# A nanobody against a halobacterial plasmid stabilization protein

The surface covered by this nanobody combines strands, helices and their adjoining loops, and carries aromatic, polar and acidic side chains. It belongs to a plasmid stabilization system protein from Halobacteria.

Target sequence: MPSSDDWTWAFTSQAADQFENLDAHVQDRIVSKLDEVVGSEWRDPDDFLEPLTGGPFSKLRVGQYRLACVLDRESSVLEVHRIEHRSGAYTADD

Starting nanobody: EVQLVESGGGLVQPGGSLTLSCAASGFISERYFMAWYRQAPGKKRELVAGILGRRYTNYMDSVKGRFTISRDNAKNSVYLQMNSLRAEDTAVYYCATNTGGVVGPSEGALDLWGQGTLVTVSS

In silico complex, binder last:
Amino acid sequence: MPSSDDWTWAFTSQAADQFENLDAHVQDRIVSKLDEVVGSEWRDPDDFLEPLTGGPFSKLRVGQYRLACVLDRESSVLEVHRIEHRSGAYTADD
Amino acid sequence: EVQLVESGGGLVQPGGSLTLSCAASGFISERYFMAWYRQAPGKKRELVAGILGRRYTNYMDSVKGRFTISRDNAKNSVYLQMNSLRAEDTAVYYCATNTGGVVGPSEGALDLWGQGTLVTVSS
């Protein structure tokens, strides 16, 4: 049986600000990927994520961008905390 | 307590135009996802248009180019301009948002819905 839990995704305030500054085509790709992750009937959202060493964050790759995420299983929310370009001068690989 | 109040529905001829409005009656003046959904008799509810933040918008394919969603953050209001209306656009239109923060456009994340406003396009 597919999971009966409905997953959603959400931006923190920081991630929302970062999202607003992106070009429209990047915004489309990010939203499409987040919808895919939370809407997958047969896959847990965790299957799309790579844990980051030493912290609570996992990363989700969307083209040239990385999203730092926390998966809250109690509320079934994929929380997006940061949106950063992989090759940007100030991208941190935390 | 927050309520969404839709207005602007009515009877219109094919090819006509209507503007729907959705005003929040309490505090949700954040720049979060607001959406219009519609439901015709015997059909499942479907996303018509959404706006996330100030300028990210999305539309269902059948309304793209005919409908425009916009928001006025000073009035905590969202609008749906509907042009070139067709009989297939006949439905009850609902405004929806989430009260708990910045959320994406997933239907399951929307926890506050208006009562709906009827749009009838007579052929």

All structures and effects on binding described here were computed, and none was measured in a laboratory. Residues are numbered sequentially along each chain, without an antibody numbering scheme. Each step made substitutions in the binder and compared the variant with the reference, the best design up to that point.

## The CDR loops

When Y56V and G104M were modeled in step 1, the complex was destabilized. Neither this variant nor the starting design could be placed reliably on the target, so contacts could not explain the effect of these CDR2 and CDR3 changes.

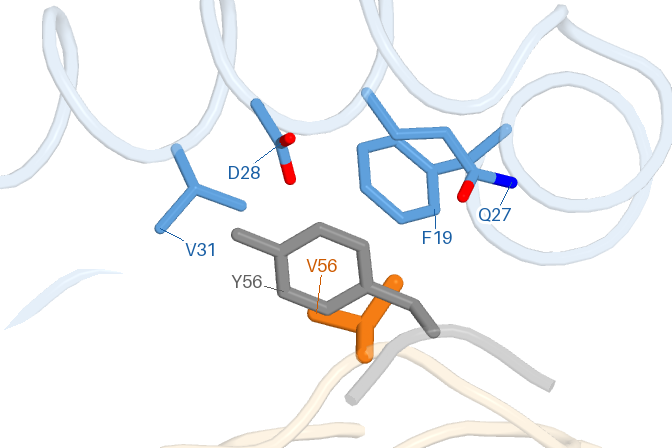
Y56V near target F19, Q27, D28 and V31, with the old side chain gray, the new one orange and target residues blue. Dashes in these pictures mark polar contacts in a single prediction; the discussion ignores those that don't recur across predictions.

Step 2 gave the binder G53Y in CDR2 and V102L in CDR3, and the predicted result was a loss of binding. Both added bulk, but the binding mode remained uncertain and their effects could not be separated.

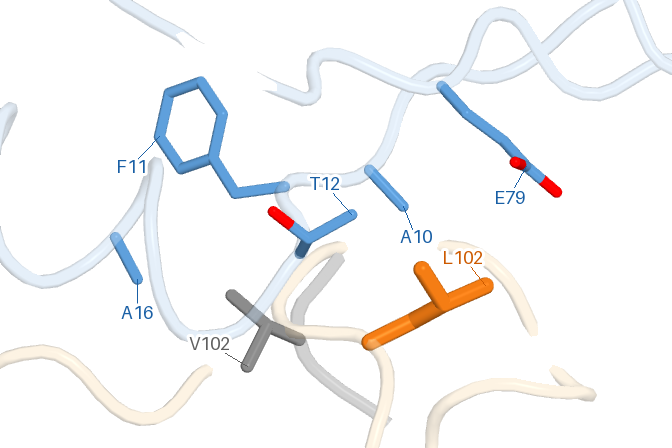
V102L near target A10, T12 and E79.

In the presence of R55A, in step 3, modeled binding appeared diminished. CDR2 lost a long, positively charged side chain, although no target partner could be assigned to it.

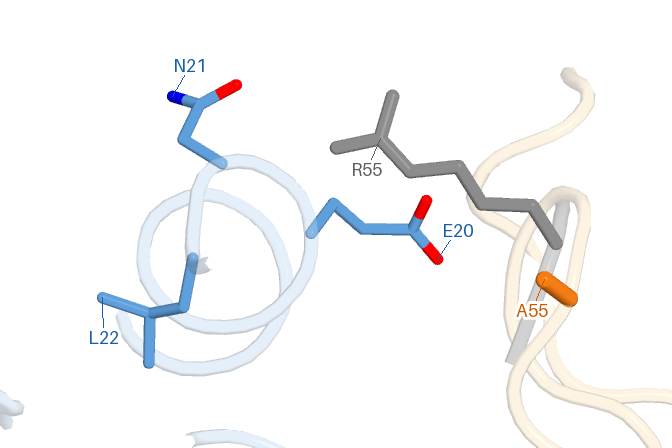
R55A near target E20, N21 and L22.

In step 4, Y56N with S106F was predicted to weaken binding. The pair removed an aromatic ring from CDR2 and added one to CDR3, without yielding a dependable orientation.

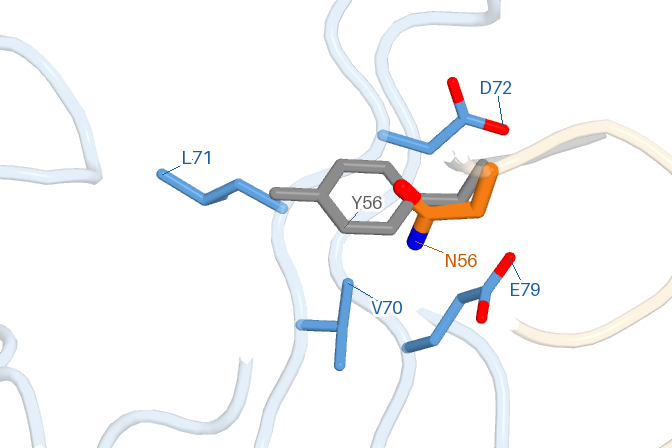
Y56N near target V70, L71, D72 and E79, with the old binder laid onto the new pose.

For the R31H and S106V variant of step 5, computed affinity declined. CDR1 lost an arginine and CDR3 a hydroxyl, but the structure was too uncertain to interpret.

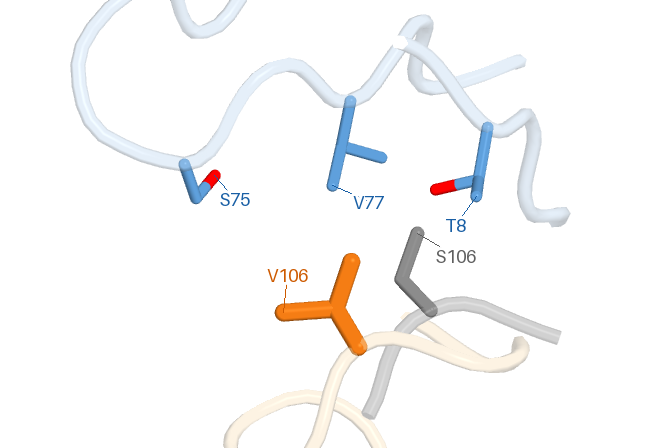
S106V near target T8, S75 and V77, with the old binder laid onto the new pose.

## CDR3 and the target's strands

When P105M was modeled in step 6, the stability of the complex was essentially unaffected. The variant did adopt a defined position, with methionine against target W9, F11 and F19. Those hydrophobic contacts brought no clear advantage, and the starting design remained the reference.

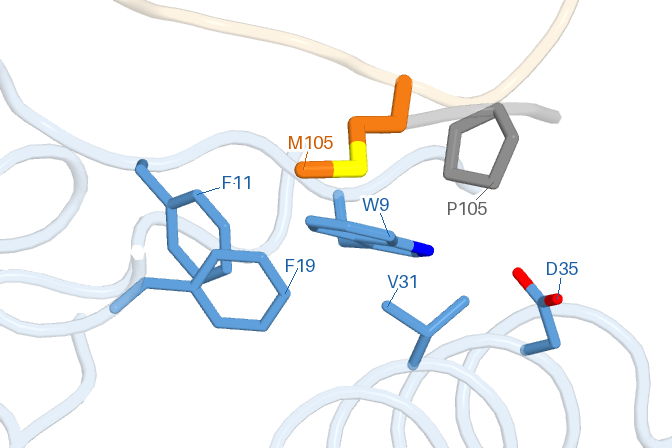
P105M near target W9, F11 and F19.

Step 7 gave the binder V102L and V103I, and the result was a large improvement in predicted binding. Where the reference had no settled position, L102 now rested against target T12 and E79. I103 touched target A16 and formed a main-chain hydrogen bond with the backbone of target F11. Valine can make the same bond, so the larger side chains presumably helped seat CDR3 along the strand. Neither could be credited alone, and the pair became the reference.

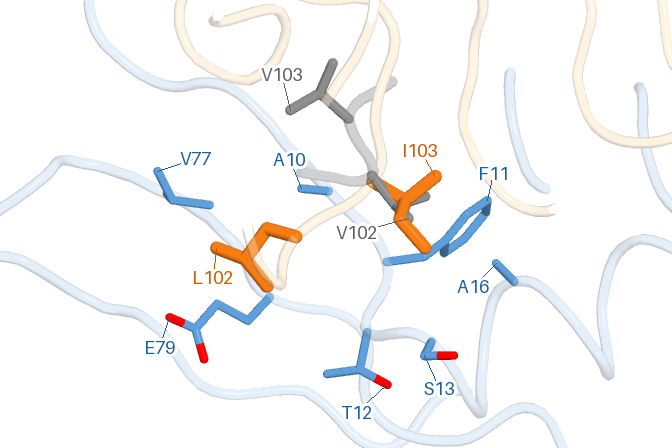
V102L and V103I near target F11, T12, A16 and E79.

## The helical face and the strand beside it

In the presence of Y56P, in step 8, modeled binding appeared greatly diminished. The reference's tyrosine lay against target F19 and Q27, whereas the variant had no reliable placement. Proline removed the aromatic surface and may also have distorted CDR2.

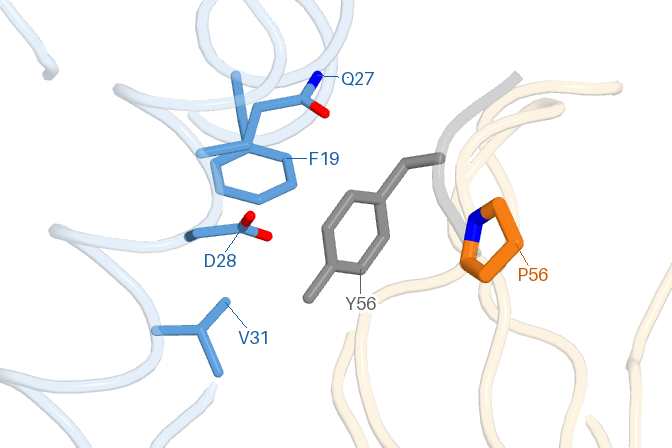
Y56P near target F19, Q27, D28 and V31.

In step 9, S106D was predicted to weaken binding sharply. Serine had sat against target T8, and with aspartate the binding mode became uncertain. A charge may be costly here if it must shed water without finding a partner.

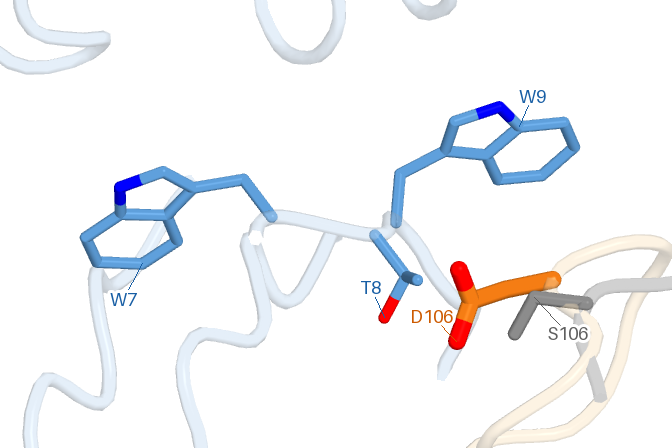
S106D near target W7, T8 and W9, with the variant laid onto the earlier pose.

For the Y56I variant of step 10, computed affinity declined steeply. Tyrosine's contacts with target F19 and Q27 again gave way to an ill-defined complex. Hydrophobicity alone was apparently insufficient, perhaps because branched isoleucine lacks a ring's reach and flat face.

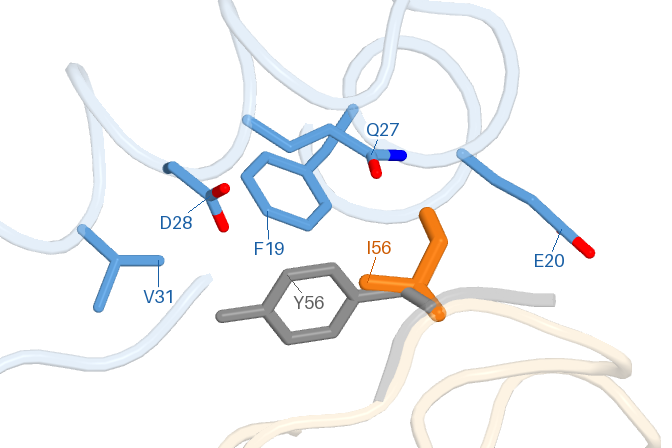
Y56I near target F19, Q27 and V31, with the variant laid onto the earlier pose.

When F33A was modeled in step 11, the complex was stabilized, and the variant became the reference. Neither residue at this CDR1 position touched the target consistently. Elsewhere, binder R54 gained packing and a salt bridge with target E20, and binder Y56 reached target D28. Removing the ring may have let CDR2 settle closer to the helices.

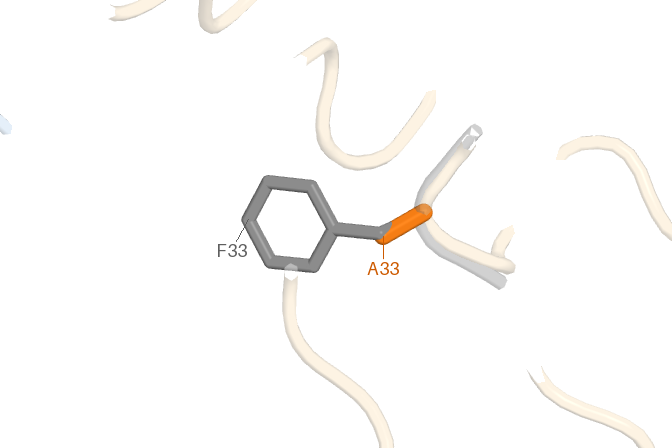
F33A, with no target residue close enough to be drawn.

Step 12 gave the binder Y56R and S106K, and the predicted result was a large loss of binding. Arginine retained target F19 and V31 and formed a salt bridge with D28, but lost Q27. Lysine only grazed target T8 and D35, giving up serine's hydrogen bond to the target W9 backbone. Either substitution could have been responsible, and the new salt bridge evidently did not compensate.

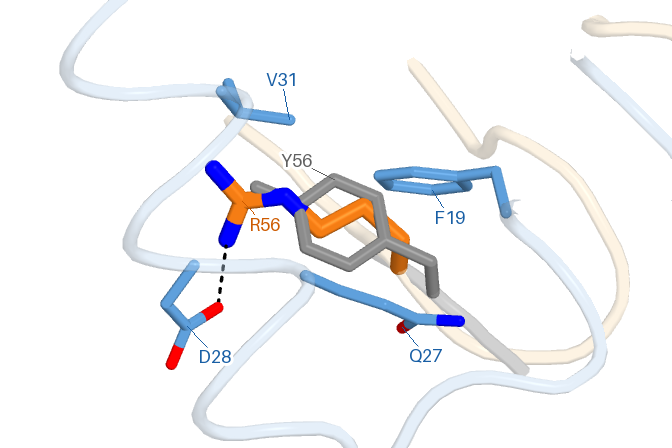
Y56R near target F19, Q27, D28 and V31.

In the presence of Y56W and L102Q, in step 13, modeled binding appeared enhanced, and both entered the reference. Tryptophan preserved packing with target F19, Q27 and V31, though not D28. Glutamine stayed against target A10 and traded packing with T12 and E79 for a hydrogen bond to E79. Binder I103 gained packing with target F11, while binder S106 lost its bond to target W9. A broad ring plausibly suited the helical patch, and an amide the carboxylate, but their contributions were not isolated.

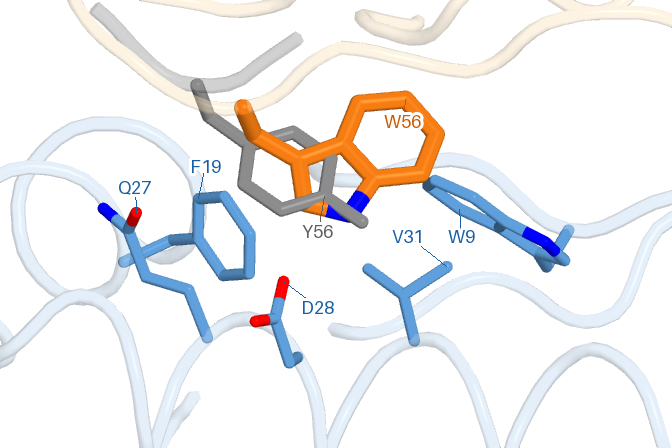
Y56W near target F19, Q27, D28 and V31.

## Around the target's loops and aromatic cluster

In step 14, G108R with A109V was predicted to strengthen binding, and both were carried forward. Glycine had made no lasting contact, whereas arginine lay against target T8 and hydrogen-bonded to the backbones of target D6, S75 and S76. Valine turned alanine's glancing contact with target A10 into packing. Binder S106 switched from packing to hydrogen bonding with target T8, and binder I103 lost target S13. Arginine's multiple donors, valine's added bulk, or both may explain the gain.

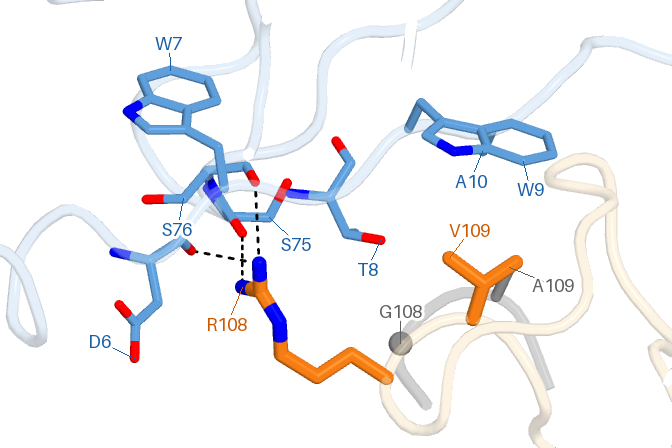
G108R and A109V near target D6, T8, A10, S75 and S76.

For the R55Q and Q102S variant of step 15, computed affinity held steady, leaving the reference in place. Q55 kept arginine's bond to the target L22 backbone, touched target A24 and Q27, and hydrogen-bonded to Q27. The shorter S102 lost the bond to target E79 and only brushed A10 and F11. Gains at one site may have offset losses at the other.

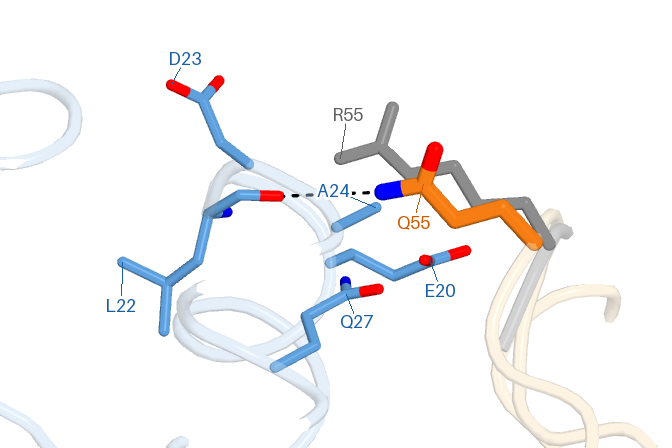
R55Q near target L22, A24 and Q27.

When L52Y was modeled in step 16, the complex was strongly destabilized. This CDR2 leucine had nestled against target W9, F11 and F19, and tyrosine lost W9. The aromatic cluster probably accommodated a compact aliphatic group better than a longer, rigid ring with a polar tip.

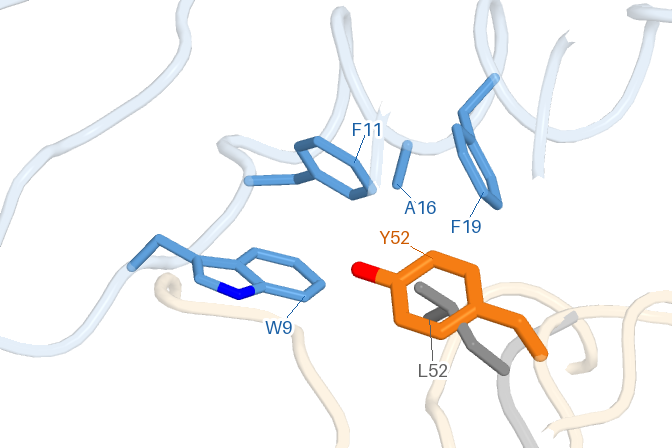
L52Y near target W9, F11 and F19.

Step 17 gave the binder R31F and S106Q, with no appreciable change in predicted binding. Phenylalanine lay against target A16, D17 and E20, giving up arginine's contact with S13 and salt bridge with D17. Glutamine exchanged serine's bond to target T8 for packing with W9 and a bond to its backbone, while binder I103 regained target S13. The exchanges seemed to balance, and neither substitution was kept.

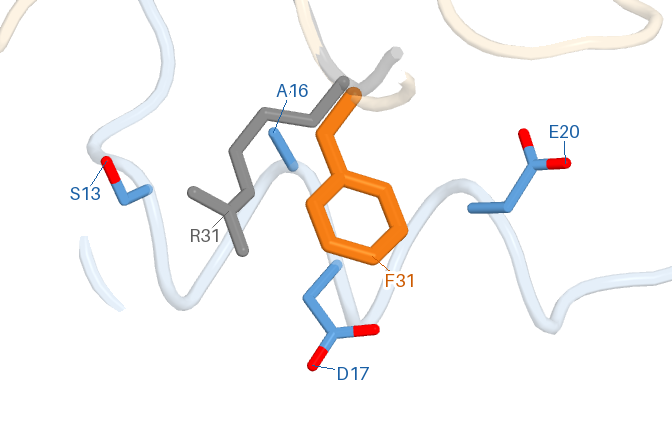
R31F near target S13, A16, D17 and E20.

In the presence of V109L, in step 18, modeled binding appeared unaffected. Leucine kept target A10 and reached T8, against which binder S106 also packed. The extra contact brought no evident benefit, so valine stayed.

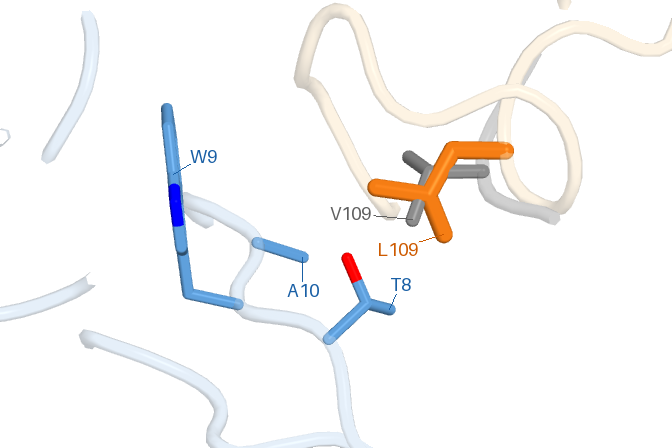
V109L near target T8, W9 and A10.

## The whole interface

The best design in the series was that of step 14, carrying F33A, Y56W, V102Q, V103I, G108R and A109V. It had a confidently modeled interface and was predicted to bind far better than the start.

Its sequence: EVQLVESGGGLVQPGGSLTLSCAASGFISERYAMAWYRQAPGKKRELVAGILGRRWTNYMDSVKGRFTISRDNAKNSVYLQMNSLRAEDTAVYYCATNTGGQIGPSERVLDLWGQGTLVTVSS

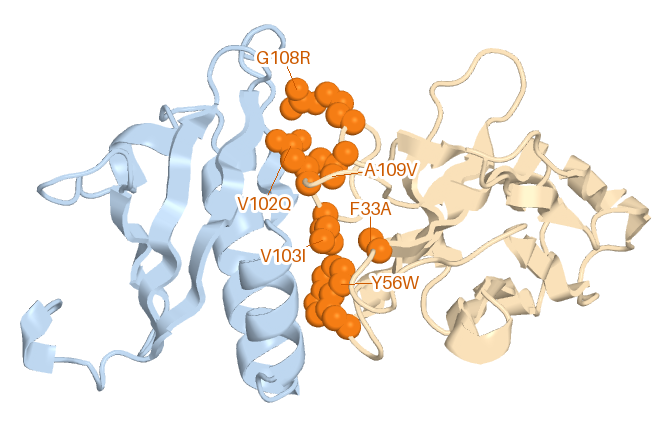
The whole final complex, with the target pale blue, the binder pale orange and side chains that differ from the start as orange spheres.

On the target's aromatic cluster and helices, the predictions favored leucine at binder position 52, against W9, F11 and F19, and an aromatic ring at 56, against F19, Q27 and V31. Polar contacts surrounded this core: binder R31 and R54 paired with target D17 and E20, while binder R55 and W56 hydrogen-bonded to the target L22 backbone and D28, respectively. A small residue at binder position 33 appeared to help indirectly.

Along the strands, the favored CDR3 combined a hydrogen-bond donor at 102 for target E79, isoleucine at 103 with its backbone paired to target F11, arginine at 108 reaching the target backbone, and valine or leucine at 109 over target A10. Neutral polar residues suited binder position 106.

The predictions argued against tyrosine at binder position 52, nonaromatic residues at 56 and charge at 106, although some of that evidence came from paired substitutions. Added contacts alone did not guarantee better predicted binding.